The target is the ribonuclease P protein component from unclassified Candidatus Latescibacteria.

Target sequence: MKGTLRSQRDIRRVLSEGNRKRGKTLDIRYRRAEQVRMAILVGRKHGNAVRRNRIKRRLREVWRKKRPYLSGTWEVLILPQRTARNGSVSQWDEELSDLLKSAGLMERNMVLRSP

Starting nanobody, numbered sequentially along the chain: QVQLQESGGGLVQPGGSLRLSCAASGTTVRFINMGWYRQAPGKERELVASIVTEKQYLYAESVEGRFTISRDNVKNTLYLQMNSLKPEDTAMYYCRDRFRDSWGQGTQVTVSS

This is the structural model for those sequences.
């Protein structure tokens, strides 16, 4: 699947060598890379597979809207905290924007166009 | 190792046009994730325009409709066509390879009567 971090080696590298920003309900890890790739790591504390996959699906939708505005080619891990269980898509959208901006990963005041 | 060289800057009157070029050498660059930035005196560098994908380009709100980013893969060159220039566009303009975080030396654009 395009744009997904799948390799355990690559995920471990972002976890161990990457930078961090922690929000109220979301934690991100990130490092500069050749292509934009993202993974959502939902721990077992968030519930069974159905519940974890629902969290992943909702966060992927949030990410999809922000990806074009990234300031460079980054590998990003999104790690929902326990408090994220009560979050809405709109709350995650705002929080992820704030995290990406504070990390210097997101461009501001931009308009997306087709050629 | 990539080396970026901007050219095409100069002094123009308000309403004028310039075409900036960024020649890349040392390796073939991927223009996906390349962009033009500018820095006015006393201000931080800001993104002006970038190629995000083959089908998505990003422009600063302040230049949208006036500036057009493009590329020539054969010449390994990125362009910025700047129309309807305003005094507020006065700045040093840089091209950047966002993957390598490589910058050119810049070309000055001055818009003044």
């Amino acid at each position: 699947m395009k744009g997904t971090l799948r390799s355990q080696r690559d995920i471990r590298r972002v976890l161990s060598e990457g930078n961090r920003k922690r929000g109220k309900t979301l934690d991100i890890r990130y490092r500069r890379a050749e292509q934009v790739r993202m993974a959502i790591l939902v721990g077992r504390k968030h519930g069974n597979a159905v519940r974890r996959n629902r969290i992943k699906r909702r966060l992927r939708e949030v990410w999809r809207k922000k990806r074009p505005y990234l300031s460079g080619t980054w590998e990003v891990l999104i790690l929902p905290q326990r408090t994220a269980r009560n979050g809405s898509v709109s709350q995650w959208d705002e929080e992820l924007s704030d995290l990406l901006k504070s990390a210097g990963l997101m461009e501001r005041n931009m308009v997306l166009r087709s050629p | 190792q990539v080396q970026l060289q901007e050219s095409g800057g100069g002094l123009v009157q308000p309403g004028g046009s310039l075409r900036l070029s960024c020649a890349a050498s040392g390796t073939t660059v991927r223009f996906i994730n390349m962009g033009w930035y500018r820095q006015a005196p006393g201000k931080e560098r800001e993104l002006v325009a970038s190629i995000v994908t083959e089908k998505q380009y990003l422009y600063a709100e302040s230049v949208e409709g006036r500036f057009t980013i493009s590329r020539d893969n054969v010449k390994n060159t990125l362009y910025l066509q700047m129309n309807s220039l305003k005094p507020e566009d006065t700045a040093m303009y840089y091209c950047r390879d966002r993957f390598r975080d490589s910058w050119g030396q810049g070309t000055q654009v001055t818009v003044s009567s």

Nothing was measured at the bench: all structures and effects on binding are computed predictions.

What does Leu58→Ala do in the binder's CDR2?

Result: Predicted affinity is far lower. Leu58 nestles against the target's Tyr69, Met110 and Leu112, whereas the alanine mutant cannot be placed reliably. A methyl group is probably too small to fill this hydrophobic patch.

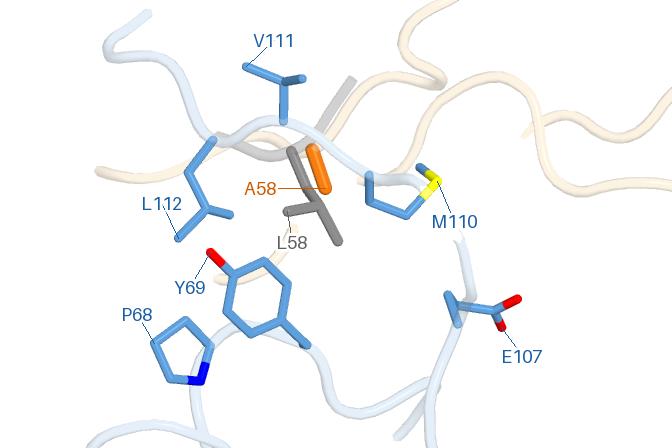
Leu58→Ala near target Tyr69, Met110 and Leu112, with the old side chain gray, the new one orange and target residues blue. Only one of the repeated predictions is pictured each time, with dashes for its possible hydrogen bonds; the discussion ignores those that don't recur across predictions.

How does the neighboring Tyr59→Trp fare?

Result: It underperforms badly in silico. Tryptophan keeps the backbone hydrogen bond to target Val111 and still leans on Arg113, but binder Glu64 stops packing against that arginine. The larger ring may fit poorly, though the contacts hardly explain so large a drop.

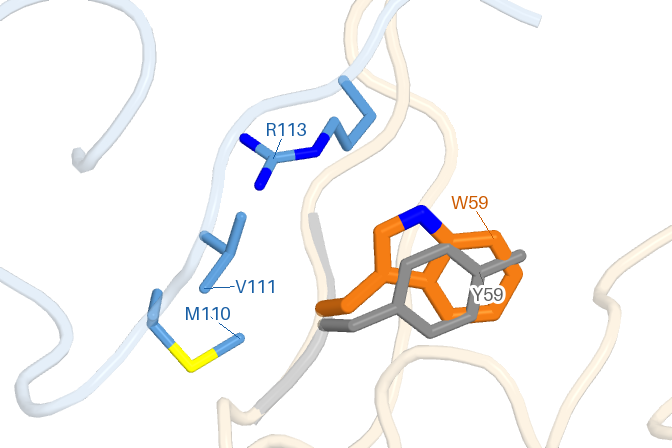
Tyr59→Trp beside target Val111 and Arg113.

What about Arg30→Ser + Asn33→Glu + Phe99→Asn, spanning CDR1 and CDR3?

Result: The combination is predicted to diminish binding. Glu33 forms a salt bridge with target Arg67, but Ser30 loses a faint contact with Gln35, and Asn99 gives up packing on Ala33 and Glu34. No single mutation can be blamed.

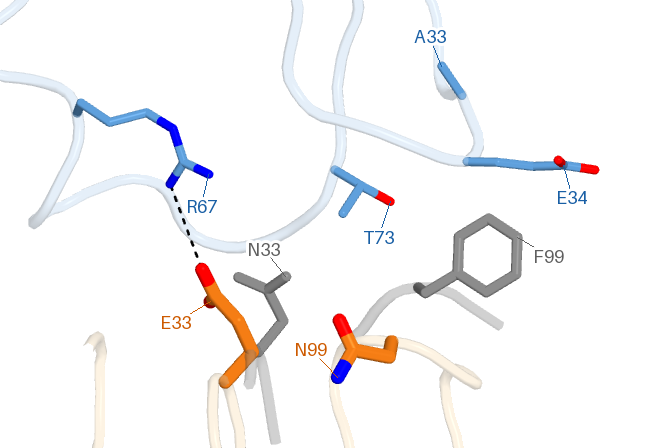
Phe99→Asn + Asn33→Glu with target Ala33, Glu34, Arg67 and Thr73.

Does Phe99→Tyr matter?

Result: Predicted affinity is essentially unchanged. Both rings rest on target Ala33 and Glu34, and the hydroxyl appears to add little.

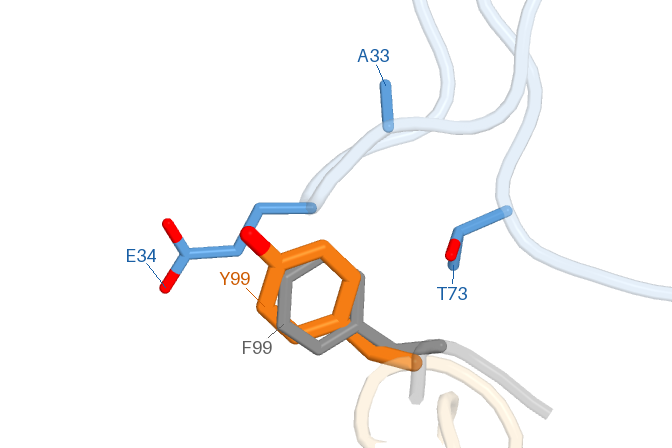
Phe99→Tyr near target Ala33 and Glu34.

What happens with Tyr59→Pro?

Result: This mutant underperforms in silico. The backbone bond to target Val111 and the packing on Arg113 persist, so the contacts give no clear cause. Proline's constrained backbone may suit this strand pairing poorly.

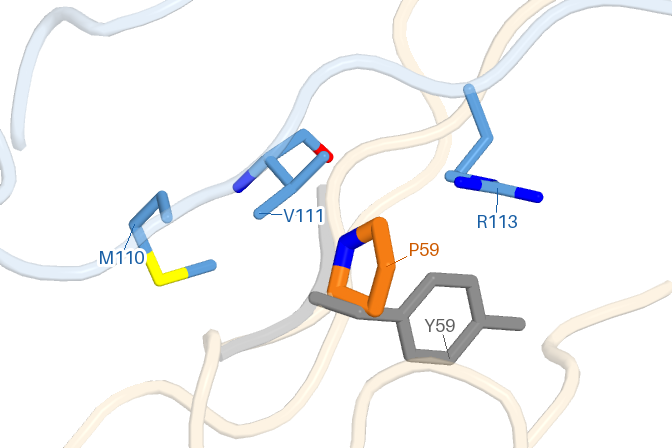
Tyr59→Pro beside target Val111 and Arg113.

And Phe99→Asn by itself?

Result: It performs about as well as the current lead in silico. Asn99 has no lasting target contact, so the ring's packing seems dispensable. The earlier triple mutant's loss therefore probably involved its CDR1 mutations.

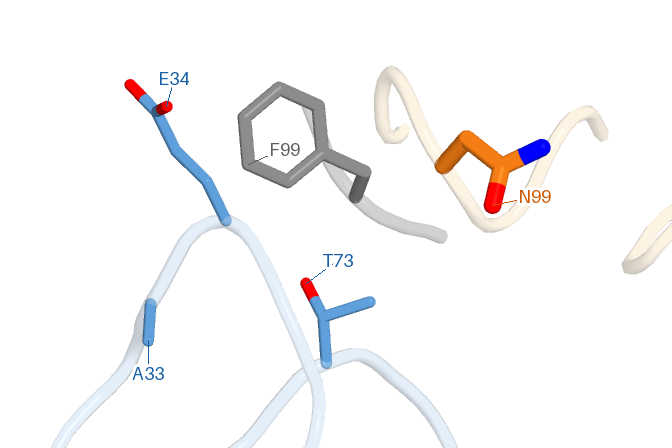
Phe99→Asn near target Ala33, Glu34 and Thr73.

What comes of Tyr57→Ile + Leu58→Ser + Phe99→Leu?

Result: Together they are predicted to diminish binding sharply, and no dependable complex emerges. In the current lead, Tyr57 pairs its backbone with target Arg113 and lies against Pro115. Given the alanine result, small, polar Ser58 is a likely culprit, although it is not tested alone.

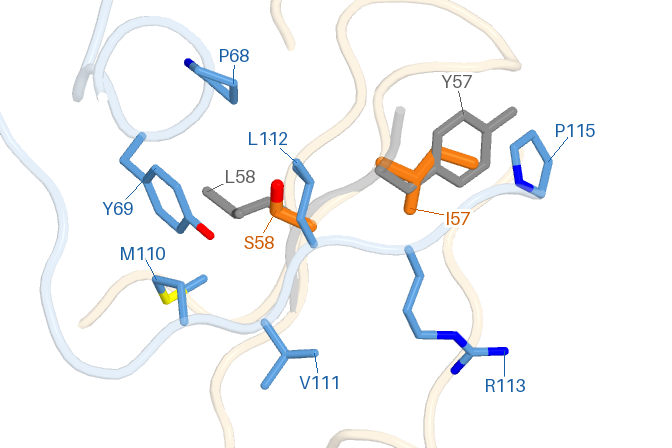
Leu58→Ser + Tyr57→Ile, overlaid on the earlier pose, near target Tyr69, Met110, Leu112, Arg113 and Pro115.

Does Val52→Ile in CDR2 make a difference?

Result: Predicted affinity holds steady. Both side chains touch target Pro68, which apparently tolerates an extra methylene.

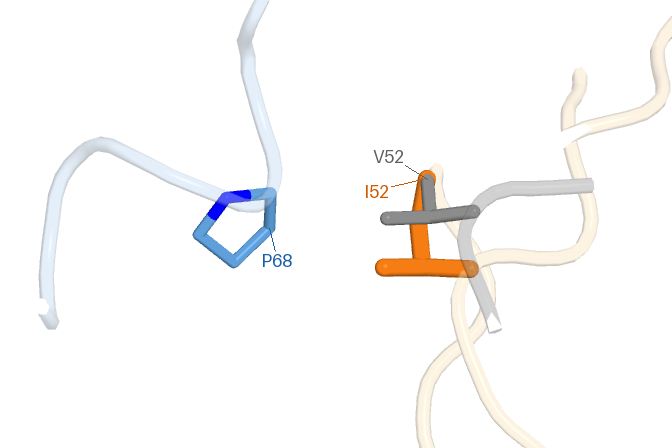
Val52→Ile next to target Pro68.

How about Phe99→Trp?

Result: Binding is predicted to stay much the same. Tryptophan keeps contact with target Glu34 but not Ala33, again suggesting that this packing matters little.

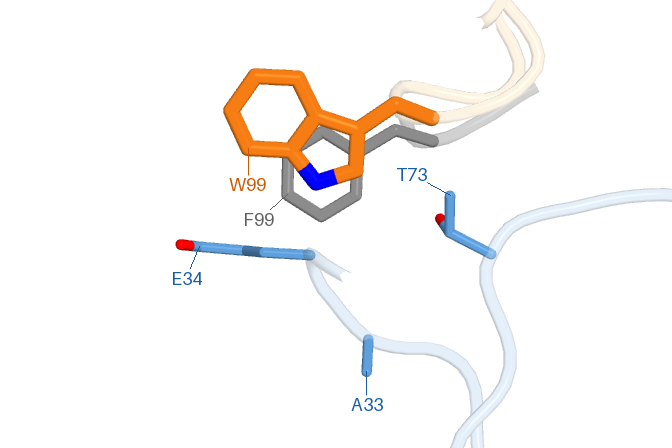
Phe99→Trp near target Ala33 and Glu34.

What is the effect of Asn33→Gln + Val52→Met + Glu54→Phe, across CDR1 and CDR2?

Result: Predicted affinity falls steeply, and the mutant has no trustworthy placement. Originally, Val52 meets target Pro68, while Asn33 and Glu54 only graze Thr73 and Pro115, respectively. All the replacements are larger, so crowding is possible, but their effects cannot be separated.

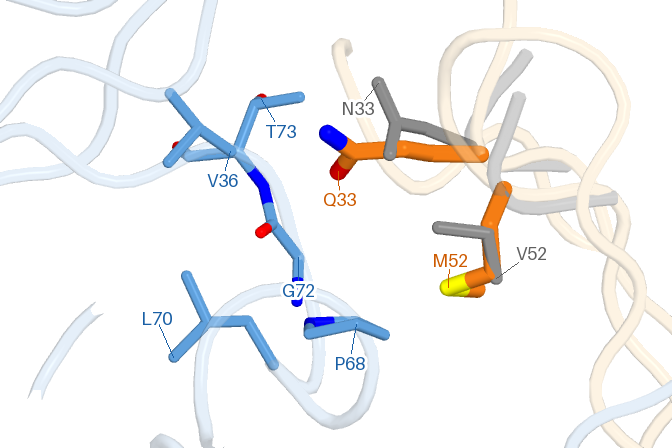
Val52→Met + Asn33→Gln, overlaid on the earlier pose, near target Pro68 and Thr73.

How does Tyr59→Ile + Arg98→Lys + Asp101→Phe compare, across CDR2 and CDR3?

Result: It outperforms in silico and becomes the current lead. Ile59 keeps the backbone bond to target Val111, while binder Tyr57 takes over the packing on Arg113. Lys98 loses the arginine's hydrogen bonds to target Arg32 and Ser71, but keeps the one to Leu70's backbone and rests on Ser71 and Gly72.

Where Asp101 had no stable partner, Phe101 packs against target Arg32. Aromatic rings pair well with arginine, which may help, but the credit belongs to the set.

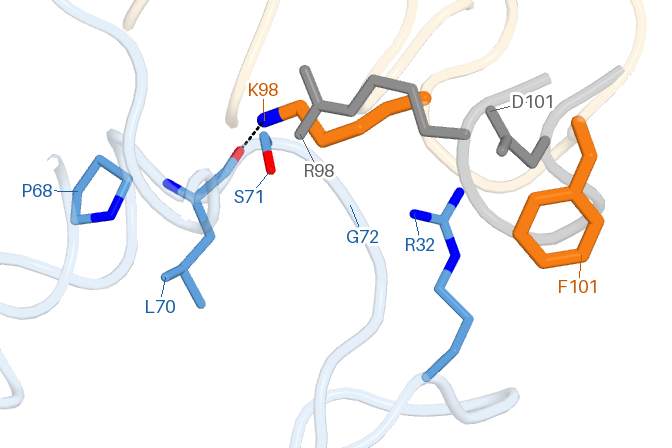
Arg98→Lys + Asp101→Phe with target Arg32, Leu70, Ser71 and Gly72.

On this background, what does Val52→Ser do?

Result: Predicted affinity is lower. Serine lets go of target Pro68, while binder Gln56 loses its packing on Leu112, and Lys98 its packing on Ser71 and Gly72. A nonpolar contact here may help seat the binder.

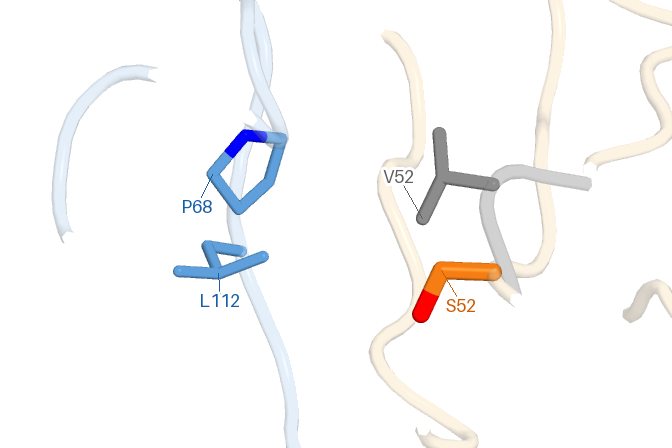
Val52→Ser near target Pro68 and Leu112.

What does Phe99→Asn do in the current lead?

Result: Here it is predicted to boost binding, and it is carried forward. Both residues pack against target Thr73, and binder Lys98 loses some packing, so the contacts do not explain the gain. The same mutation was neutral earlier, so its effect seems to depend on its surroundings.

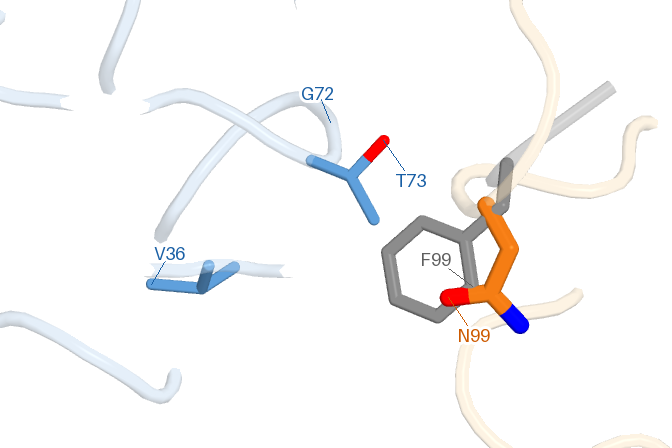
Phe99→Asn near target Gly72 and Thr73.

Does Ile59→Leu change anything?

Result: The mutant roughly matches the current lead in silico and is not kept. The backbone bond to target Val111 remains, and the two aliphatic side chains seem interchangeable.

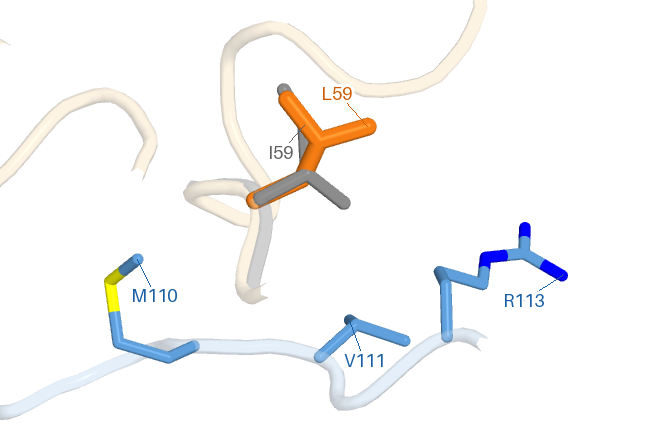
Ile59→Leu beside target Val111 and Arg113.

What follows from Thr53→Asn in CDR2?

Result: Predicted affinity is higher, making this the current lead. Neither residue steadily touches the target, so the effect is probably indirect. Binder Lys98 gains a salt bridge with target Glu107 and regains packing on Ser71, although binder Arg96 now lies near the like-charged target Arg32.

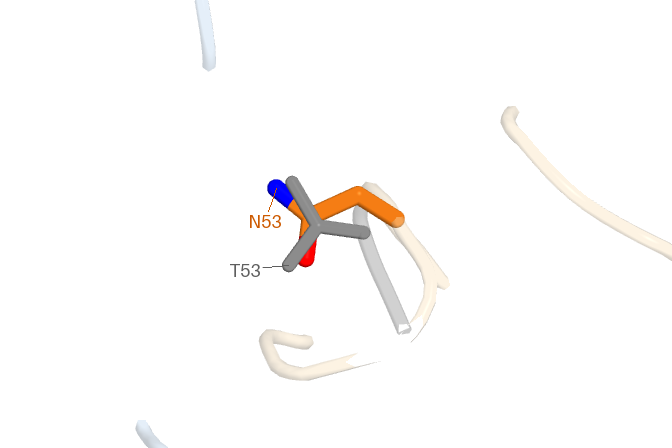
Thr53→Asn, with no target residue close enough to draw.

Where does Lys55→Val + Asn99→Phe + Phe101→Arg take the design?

Result: It underperforms by a wide margin in silico. Position 55, in CDR2, only brushes the target's tail either way. Phe99 packs on target Gly72 and Thr73 but lacks Asn99's backbone bond to Thr73. Phe101 had covered target Arg32, Gly72, Thr73 and Trp74, whereas Arg101 meets only Arg32, positive against positive. Binder Tyr37 also loses its hydrogen bond to Glu107. Repulsion and lost packing plausibly contribute, though no mutation is isolated here.

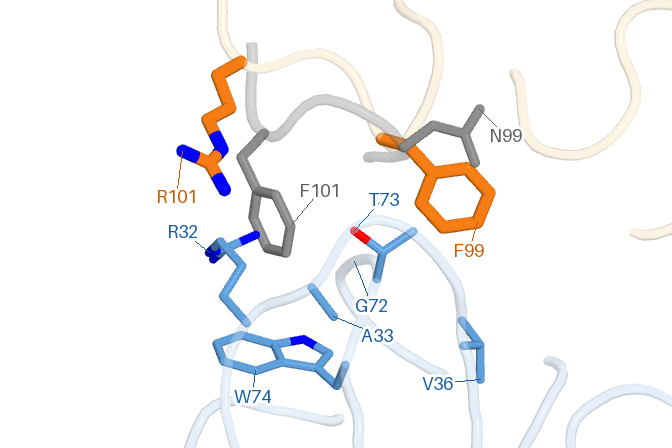
Phe101→Arg + Asn99→Phe with target Arg32, Gly72, Thr73 and Trp74.

What does Arg96→Leu do in CDR3?

Result: It is predicted to diminish binding. Leucine removes the like-charge pairing with target Arg32 but makes no steady contact of its own. The contacts leave the loss unexplained; Arg96 may support the loop's shape.

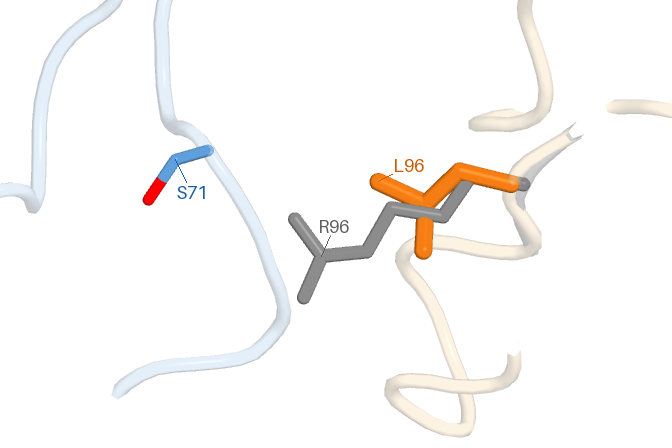
Arg96→Leu near target Ser71.

The best design carries Thr53→Asn + Tyr59→Ile + Arg98→Lys + Phe99→Asn + Asp101→Phe. It far outperforms the starting nanobody in silico, with a confidently predicted interface.

Final sequence: QVQLQESGGGLVQPGGSLRLSCAASGTTVRFINMGWYRQAPGKERELVASIVNEKQYLIAESVEGRFTISRDNVKNTLYLQMNSLKPEDTAMYYCRDKNRFSWGQGTQVTVSS

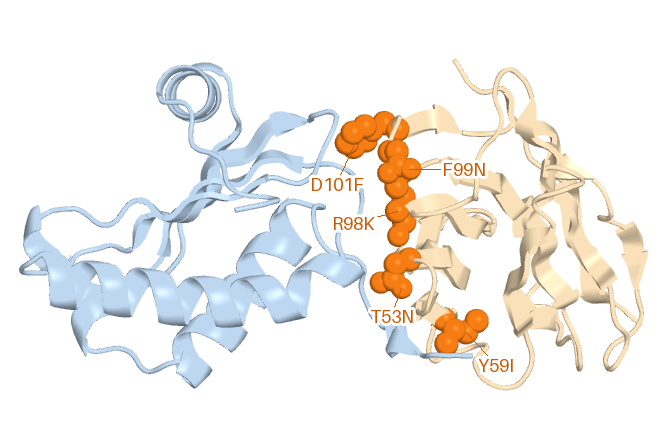
The final complex, with the target pale blue, the binder pale orange and side chains that differ from the start as orange spheres.

The predictions favor a binder whose residues 57, 59 and 61 pair through the backbone with target Arg113, Val111 and Asn109. Alongside, they favor leucine at binder position 58 to cover target Tyr69, Met110 and Leu112, valine or isoleucine at 52 against Pro68, and isoleucine or leucine at 59. Binder Leu47 and Ala60 add packing on target Met110, and Glu64 forms a salt bridge with Arg113.

In CDR3, the favored combination has Lys98 reaching target Glu107, Asn99 at Thr73, and aromatic Phe101 over Arg32 and Trp74. Binder Asn53 and Arg96 are also preferred, for reasons the contacts do not reveal. The predictions argue against shrinking Leu58, placing serine at 52, or using tryptophan or proline at 59. Less certainly, they discourage a positive charge at 101 facing target Arg32.